The target is a GyrI-like domain-containing protein from an unclassified Rhodoblastus, and the sequence shown may be one domain of it.

Target sequence: MLEAMEIVDMADFDVALIPVEVEAARIRDVMGSTLAELRAAVAAQGIAADGPWLTHHWRQPGEKFLFDLCLPTPRPVAATGRIRPGVISAARIARCHYVGDYSGLPGAWTAFSSWVAAQGVKTRADFWEIYLCGPASGLPPQEWRTELVKPLD

The starting design is a 78-residue minibinder with three helices: DIYFAIYQLLFYYAINLDAGSRRRVKRQLRRLLRRLERYYRDNHSYSSDDDDDDERYRIARSAVKSVLSQLDEEEEQQ

Co-folded model of the target and the binder:
Amino acid sequence: MLEAMEIVDMADFDVALIPVEVEAARIRDVMGSTLAELRAAVAAQGIAADGPWLTHHWRQPGEKFLFDLCLPTPRPVAATGRIRPGVISAARIARCHYVGDYSGLPGAWTAFSSWVAAQGVKTRADFWEIYLCGPASGLPPQEWRTELVKPLD
Amino acid sequence: DIYFAIYQLLFYYAINLDAGSRRRVKRQLRRLLRRLERYYRDNHSYSSDDDDDDERYRIARSAVKSVLSQLDEEEEQQ
């Protein structure tokens, strides 16, 4: 179920990130351990990062995925191993919320992308998803909430 | 785009912890695979002279089959 489709200005914010390049068939092998690694590294630096995690995708998914796995931070992290400080840059964005389990996300992106096209705006190639409420919440899957973001030119 | 939908489902399979959602993703992947095979057949027979379309199709089909095989193995381990 899609909610709150809008165009707004977004301020930049700091993230701790791990860049991920992985074949589609192997994402499951790395996803959980990569997120755990990121959370542990941020905590080891004494940084409180209580916000939802997100994936920032540099292009449409294909045989290989290319995205940053990100955790918003109140201040920049120090680079260590494969953890990097980053910034999600200020931009004009289209955004919406998808409510439901993750099997409905492809349909949500189709509907949201159609809405964005109808607004007559130019879009960038990247996009991100913010997992506001997901499996770790303990809530039923029909109550999960994912924010979809498409930056504009 | 059917390729975009397939790769999104593969990603969401990877981050899904709920068994019921995995079952739904499995069914959706099977439906999309059949649609992809139909789409490729219909578009390839008349208009395509580009070997990149054949490669794109084979890669996507192989990835979906690999994940479906993983899902079948996980069910047997239950």

The site is a largely hydrophobic groove, with the target's T55, H57, F65 and F67 on its strands. Helices bearing I27, R28, M31, Y102 and P106 flank it, along with a loop running from Q60 to E63. The binder lays its first helix in this groove.

All structures and binding changes here are computed, with nothing measured in the lab. Every substitution is in the binder, and each mutant is compared with the parent sequence, the best design up to that point. Only an improvement replaces the parent.

## Y7→N

In the binder's first helix, Y7 packs against the target's A24, F65 and loop residues P61, G62 and E63. The predicted effect of Y7→N is negative, and the mutant has no reliably modelled binding position. Asparagine is probably too short and polar to cover the surface that the ring spans.

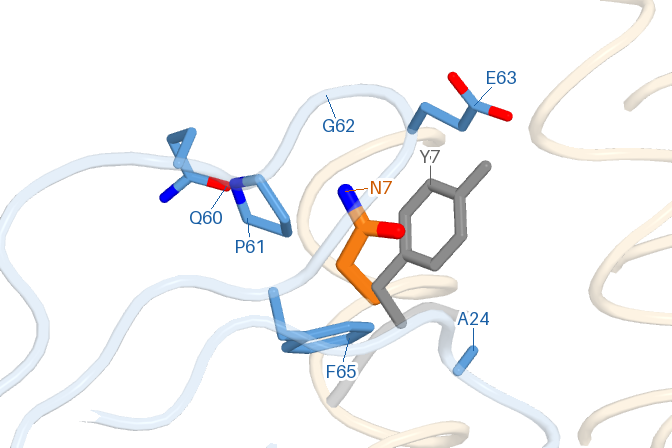
Y7→N near the target's A24, P61, E63 and F65, with the old side chain in gray, the new one in orange and target residues in blue. These views use one predicted model apiece and draw its polar contacts as dashes; the text goes by what most predictions agree on, which may be fewer bonds.

## Y7→F/L9→D

This mutant removes the hydroxyl from the same tyrosine and puts a charge at L9, which rests on the target's P106. Again the predicted effect is negative. F7 keeps the target's P61 and F65 but loses A24, G62 and E63, while D9 still touches P106. The ring's shorter reach could be responsible, as could an acid against a nonpolar proline.

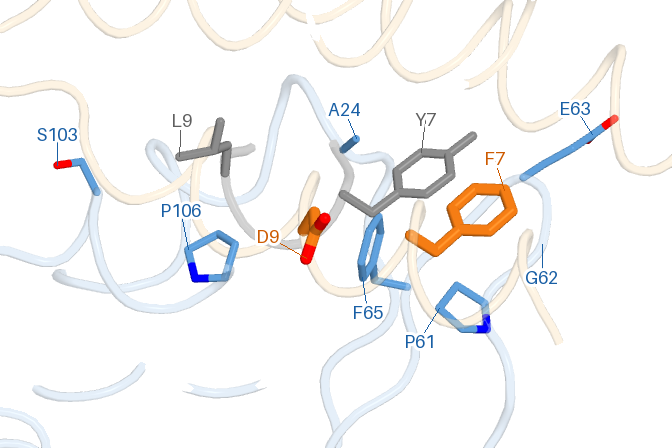
Y7→F/L9→D with the target's P61, E63, F65 and P106.

## Q8→M

Q8, also in the first helix, lies against the target's P106 and W109. Q8→M has a positive predicted effect and enters the parent sequence. Methionine packs on the target's P61 and F127 instead, and the binder's F4 gains contact with W109. A flexible, nonpolar chain likely suits these ring-shaped neighbors better than an amide does.

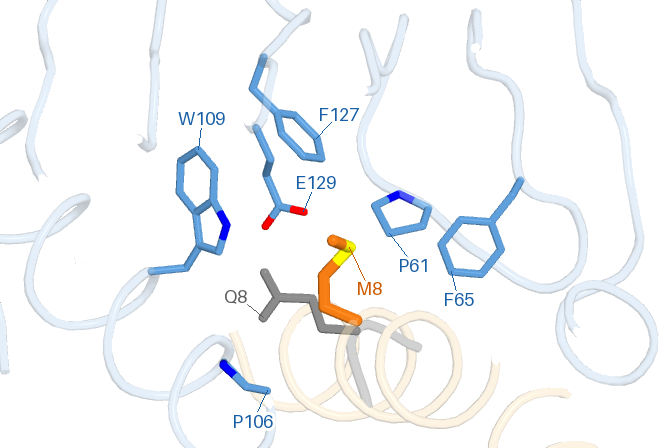
Q8→M among the target's P61, P106, W109 and F127.

## A5→L/L10→V

Both positions are at the fringe of the interface, where A5 grazes the target's P106 and L10 grazes its A24. The predicted effect is strongly negative, leaving no dependable model of the complex. Such light contacts don't explain the loss, though valine's poor fit to helices or crowding by leucine might contribute.

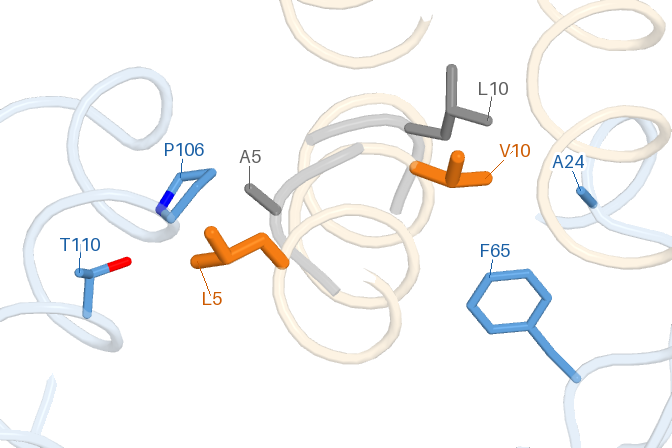
A5→L/L10→V near the target's A24, F65, P106 and T110.

## Q28→S

From the binder's second helix, Q28 packs on the target's S103 and hydrogen-bonds to its backbone. Shortening it to serine is predicted to be neutral, so the parent stays. S28 only brushes S103, which suggests that this hydrogen bond adds little.

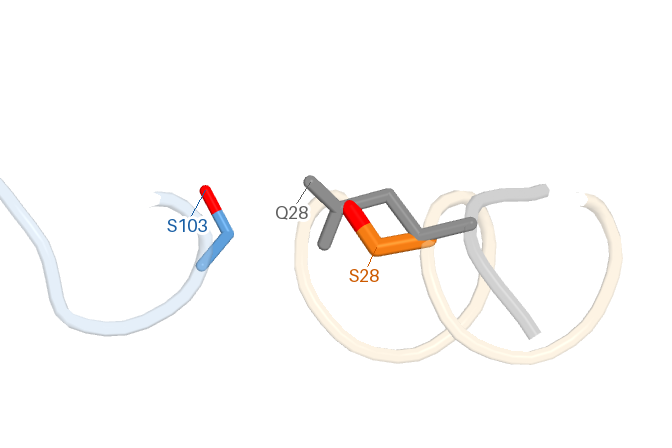
Q28→S beside the target's S103.

## M8→R/Q28→F

The binder's M8 sits against the target's P61 and F127, and its Q28 against S103. Replacing both makes essentially no predicted difference. R8 packs on the target's W109 and F127 and forms a salt bridge with E129, while F28 finds no lasting contact. Arginine's long chain may stand in for methionine, although opposing effects at the two positions could also cancel.

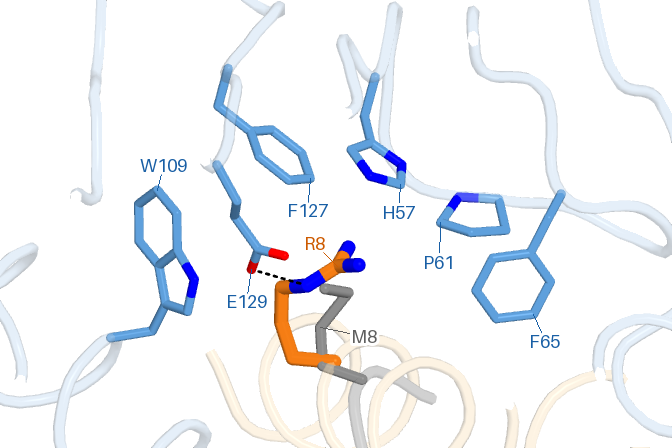
M8→R with the target's P61, W109, F127 and E129.

## L17→P/I59→A

L17, in the loop after the first helix, just reaches the target's R28. I59, in the third helix, packs on the target's E63. Here the predicted effect is strongly positive, and both substitutions are carried forward.

P17 packs on the target's P135, the binder's D18 and S21 come to rest on W144, and A59 still touches E63. The binder's hydrogen bonds from Y13 to R28 and from Q28 to S103 disappear. Proline may set the loop in a shape that reaches new surface, but its share can't be separated from alanine's.

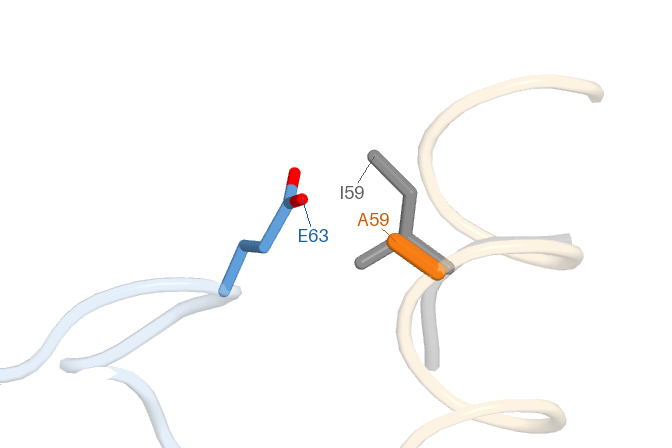
I59→A next to the target's E63.

## A5→D/A63→T

The binder's A5 now packs on the target's P106, while its A63, in the third helix, is only in glancing contact with the target's A24 and A25. The pair has a positive predicted effect and joins the parent sequence. T63 packs against both alanines, and D5 keeps P106. Threonine plausibly fills a small gap, and aspartate near a helix's N-terminus can favor the helix dipole. Either could account for the gain.

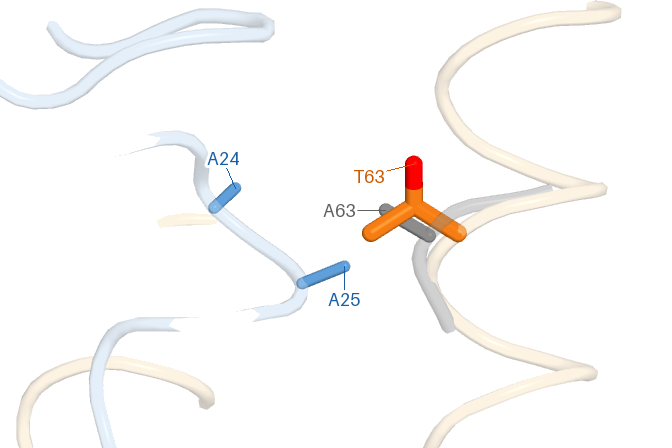
A63→T facing the target's A24 and A25.

## H44→R/S47→Y

H44 and S47 lie in the loop between the binder's second and third helices, with no consistent target contact. Changing them leaves predicted binding about where it was. The larger side chains make no steady contact either, presumably because the loop is too far away.

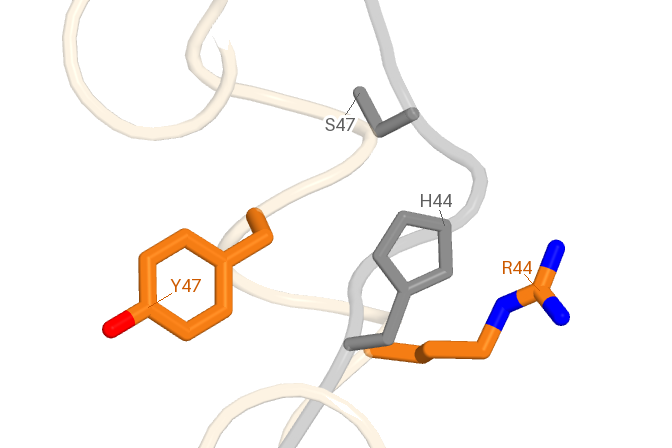
H44→R/S47→Y, with no target residue close enough to be drawn.

## I15→T/A59→M

At the end of the first helix, I15 nestles among the target's M31, W53, Y102 and Y131. A59 touches the target's E63. For this mutant the predicted effect is strongly negative. T15 holds on to M31 and W53 but loses both tyrosines, while M59 stays on E63. A smaller, more polar residue in a hydrophobic pocket is the likelier cause, though it isn't tested alone.

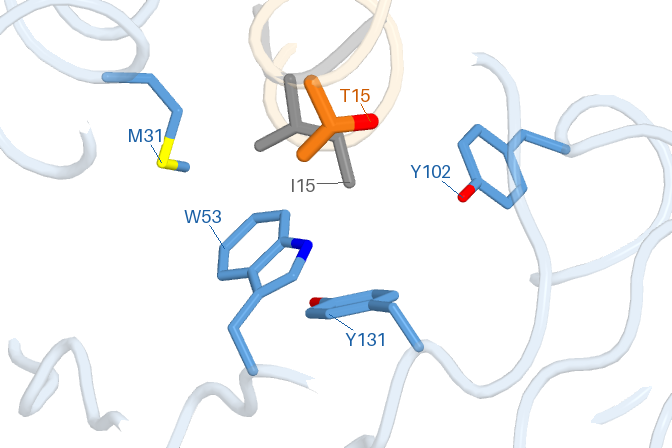
I15→T among the target's M31, W53, Y102 and Y131.

## D52→E

D52 belongs to the third helix and has no stable contact with the target. Lengthening it to glutamate has a neutral predicted effect. E52 keeps the charge and also stays clear of the interface, so there is little for the target to sense.

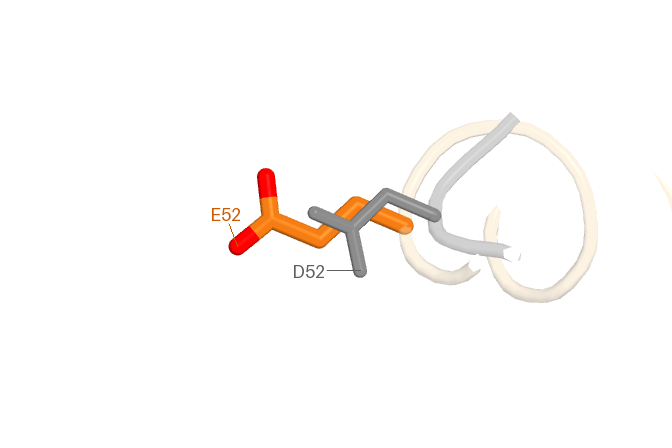
D52→E, with no target residue near enough to show.

## N16→W

N16 begins the loop after the first helix and packs on the target's Y102. With tryptophan here, the predicted effect is negative. W16 reaches widely, touching the target's D101, Y102, S103 and W144. However, the binder's D18 and S21 lose W144, and S21 loses a hydrogen bond to D101. The bulky ring seems to gain its contacts by displacing its neighbors.

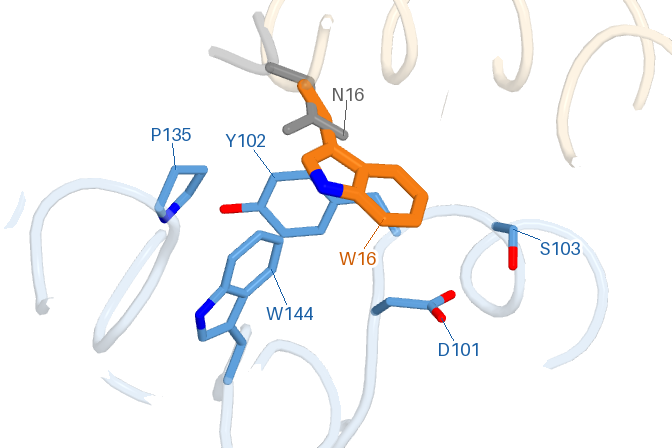
N16→W with the target's D101, Y102, S103 and W144.

## S21→N/L71→Q

S21, in the second helix, hydrogen-bonds to the target's D101 and packs on W144. L71, in the third, lies against the target's R28. The predicted effect comes out negative. N21 preserves serine's contacts and adds a hydrogen bond to the backbone of the target's Y102, but Q71 lets go of R28, as does the binder's Y13. Lost nonpolar cover for the arginine's long chain may outweigh the added bond.

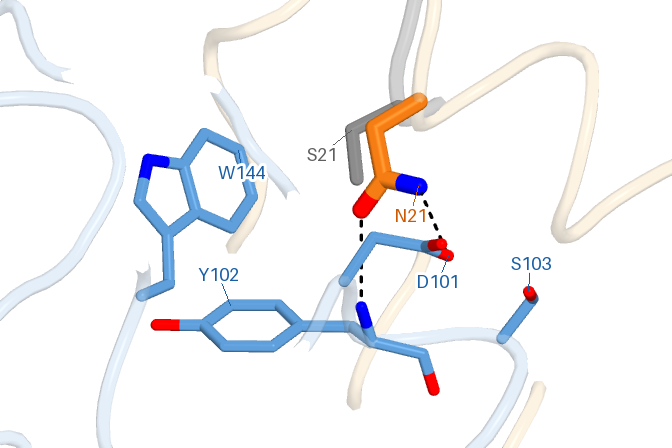
S21→N near the target's D101, Y102 and W144.

## S21→L/E74→D

S21, with its contacts to the target's D101 and W144, changes this time alongside E74, which forms a salt bridge from the third helix to the target's R28. Predicted binding is largely unchanged. D74 keeps the bridge, and L21 shifts onto the target's Y102 and S103. The binder's P17 and D18 lose P135 and W144, so this edge appears to accept more than one packing arrangement.

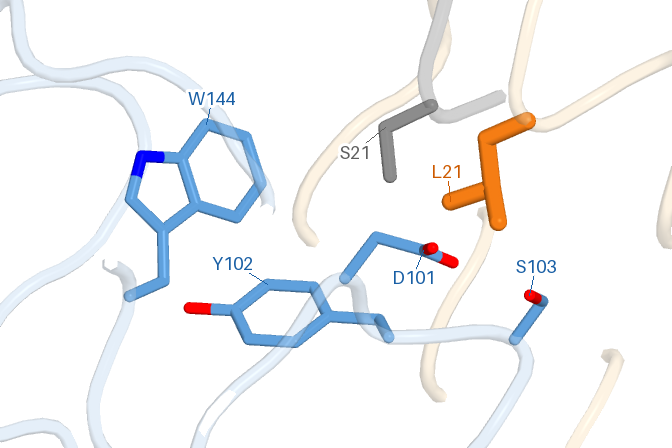
S21→L with the target's D101, Y102, S103 and W144.

## Y7→E/N16→E

Glutamates replace Y7, which spans the target's A24, F65 and P61 to E63, and N16, which touches the target's Y102. The result is a strongly negative predicted effect. E7 retains only P61 and G62, while E16 packs on Y102 and W144. Losing the ring fits the earlier results at position 7, and the new charges may also be unwelcome near the target's E63 and D101.

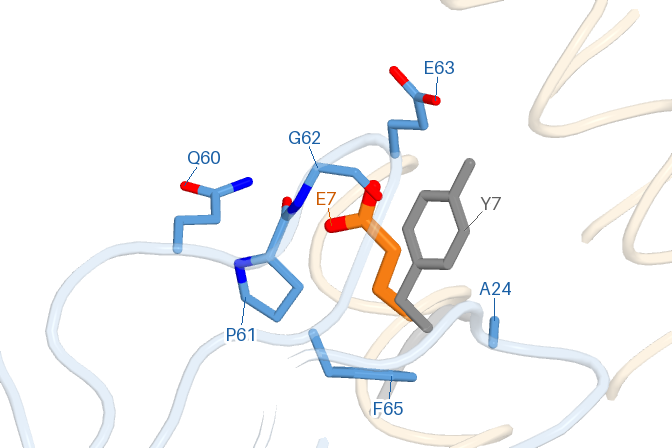
Y7→E near the target's A24, P61, G62, E63 and F65.

## L10→Q/Y13→W

In the first helix, L10 skims the target's A24 and I27, and Y13 packs on its R28. Together these substitutions have a negative predicted effect. Q10 remains peripheral and W13 still lies on R28, so the local contacts offer no clear explanation. Elsewhere the binder's M8 loses F127 and its L9 loses P106, hinting that the helix sits slightly differently.

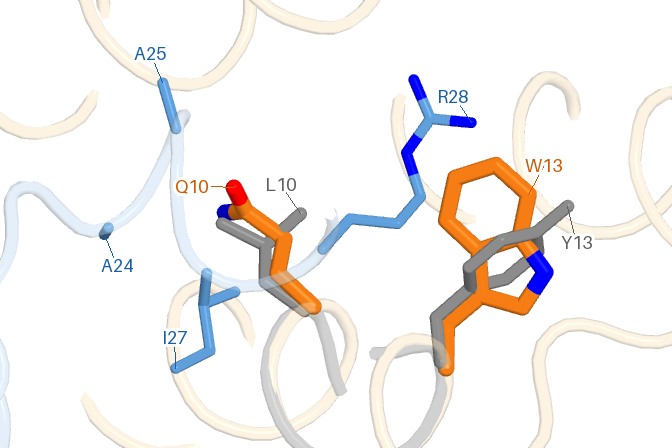
L10→Q/Y13→W beside the target's A24, A25, I27 and R28.

## F11→G/L71→F

F11 points from the first helix into the groove, meeting the target's I27, M31, T55, H57, F65 and F67. L71 rests on the target's R28. The predicted effect is negative by a wide margin. G11 hardly reaches I27 and F65, and F71 makes only faint contact with R28. Glycine empties the pocket and tends to destabilize helices, making it the probable main cause, though the change at 71 may add to it.

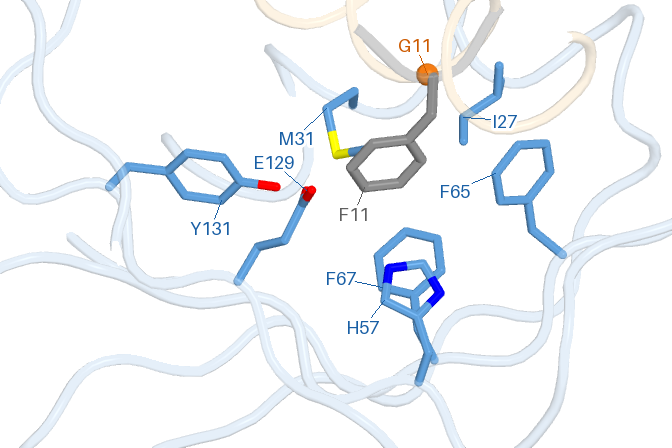
F11→G amid the target's I27, M31, H57, F65 and F67.

## D5→W/D18→N

Both aspartates touch the target, D5 at P106 and D18 at W144. Replacing them gives a negative predicted effect. W5 still packs on P106 without finding another partner, N18 loses steady contact, and the binder's S21 drops its hydrogen bond to D101. Since the D18 and S21 contacts also vanish in the neutral S21→L/E74→D mutant, bulk at position 5 or the loss of the charges may matter more.

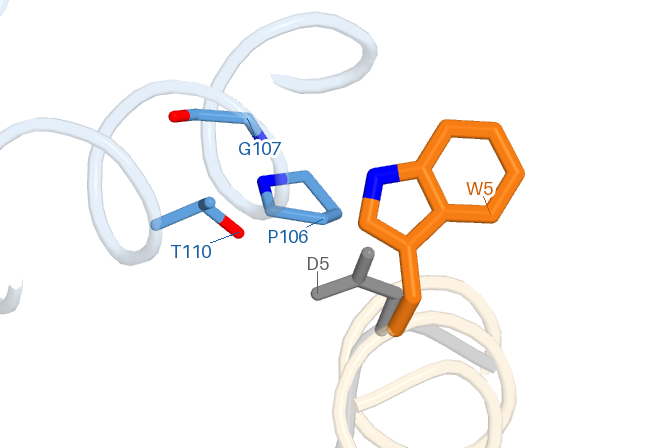
D5→W near the target's P106, G107 and T110.

## S21→V/A59→L

Larger nonpolar residues replace S21, the partner of the target's D101 and W144, and A59, which lies on its E63. The predicted effect is neutral. V21 gives up the hydrogen bond but packs on the target's D101, P141 and W144, and L59 stays against E63. Packing apparently can replace that bond, and position 59 seems not to require a small residue.

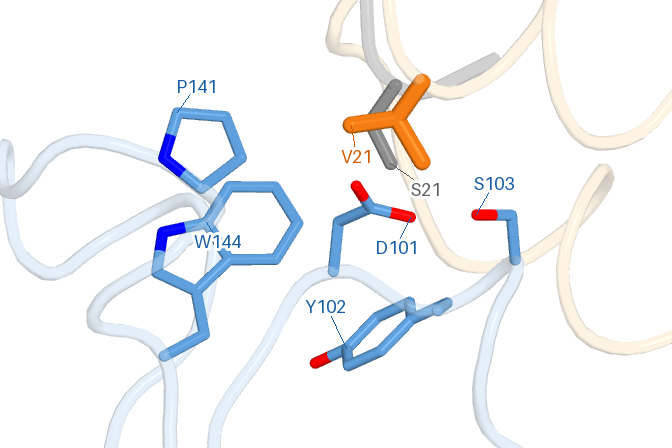
S21→V with the target's D101, P141 and W144.

## What the target wants

The best design is the A5→D/A63→T mutant, which also carries Q8→M and L17→P/I59→A. Its interface is confidently modelled, and its predicted binding is far better than that of the starting design.

Final sequence: DIYFDIYMLLFYYAINPDAGSRRRVKRQLRRLLRRLERYYRDNHSYSSDDDDDDERYRAARSTVKSVLSQLDEEEEQQ

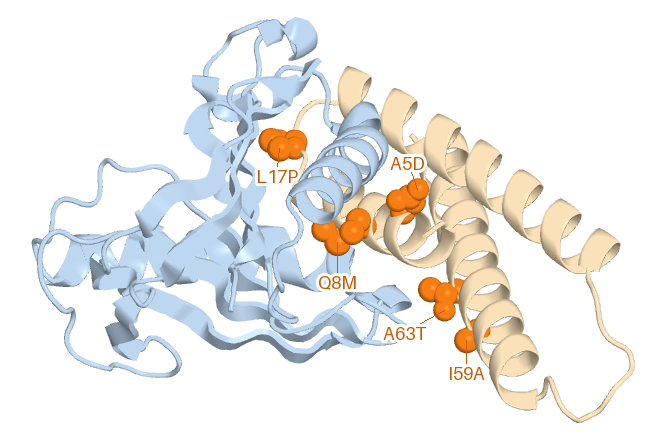
The whole final complex, with the target in pale blue, the binder in pale orange and side chains that differ from the start as orange spheres.

The predictions favor a first helix that fills the groove with large, mostly nonpolar side chains. That means tyrosine at binder position 7 against the target's P61 loop, phenylalanine at 11 over F65 and F67, and isoleucine at 15 between M31 and the tyrosines. Position 8 suits a long chain such as methionine against the target's F127. The binder's F4 and Y12 also have broad contacts, with Y12 hydrogen-bonding to the target's W109 and E129, but neither is varied here.

Around this core, the predictions favor two paired changes: proline at 17 with alanine at 59, and aspartate at 5 with threonine at 63. In the model, P17 meets the target's P135 and T63 covers its A24 and A25. The target's R28 appears well served by leucine at binder position 71 and an acid at 74. Binder positions 21 and 28 allow some variety, and the changes at 44, 47 and 52 make little difference.

The main things to avoid, going by the predictions, are smaller or more polar residues at 7, 11 and 15, and tryptophan at 16, where extra contacts come with weaker modelled binding. Bulk at 5 and replacements for L10 also call for caution, though each appears only alongside another substitution.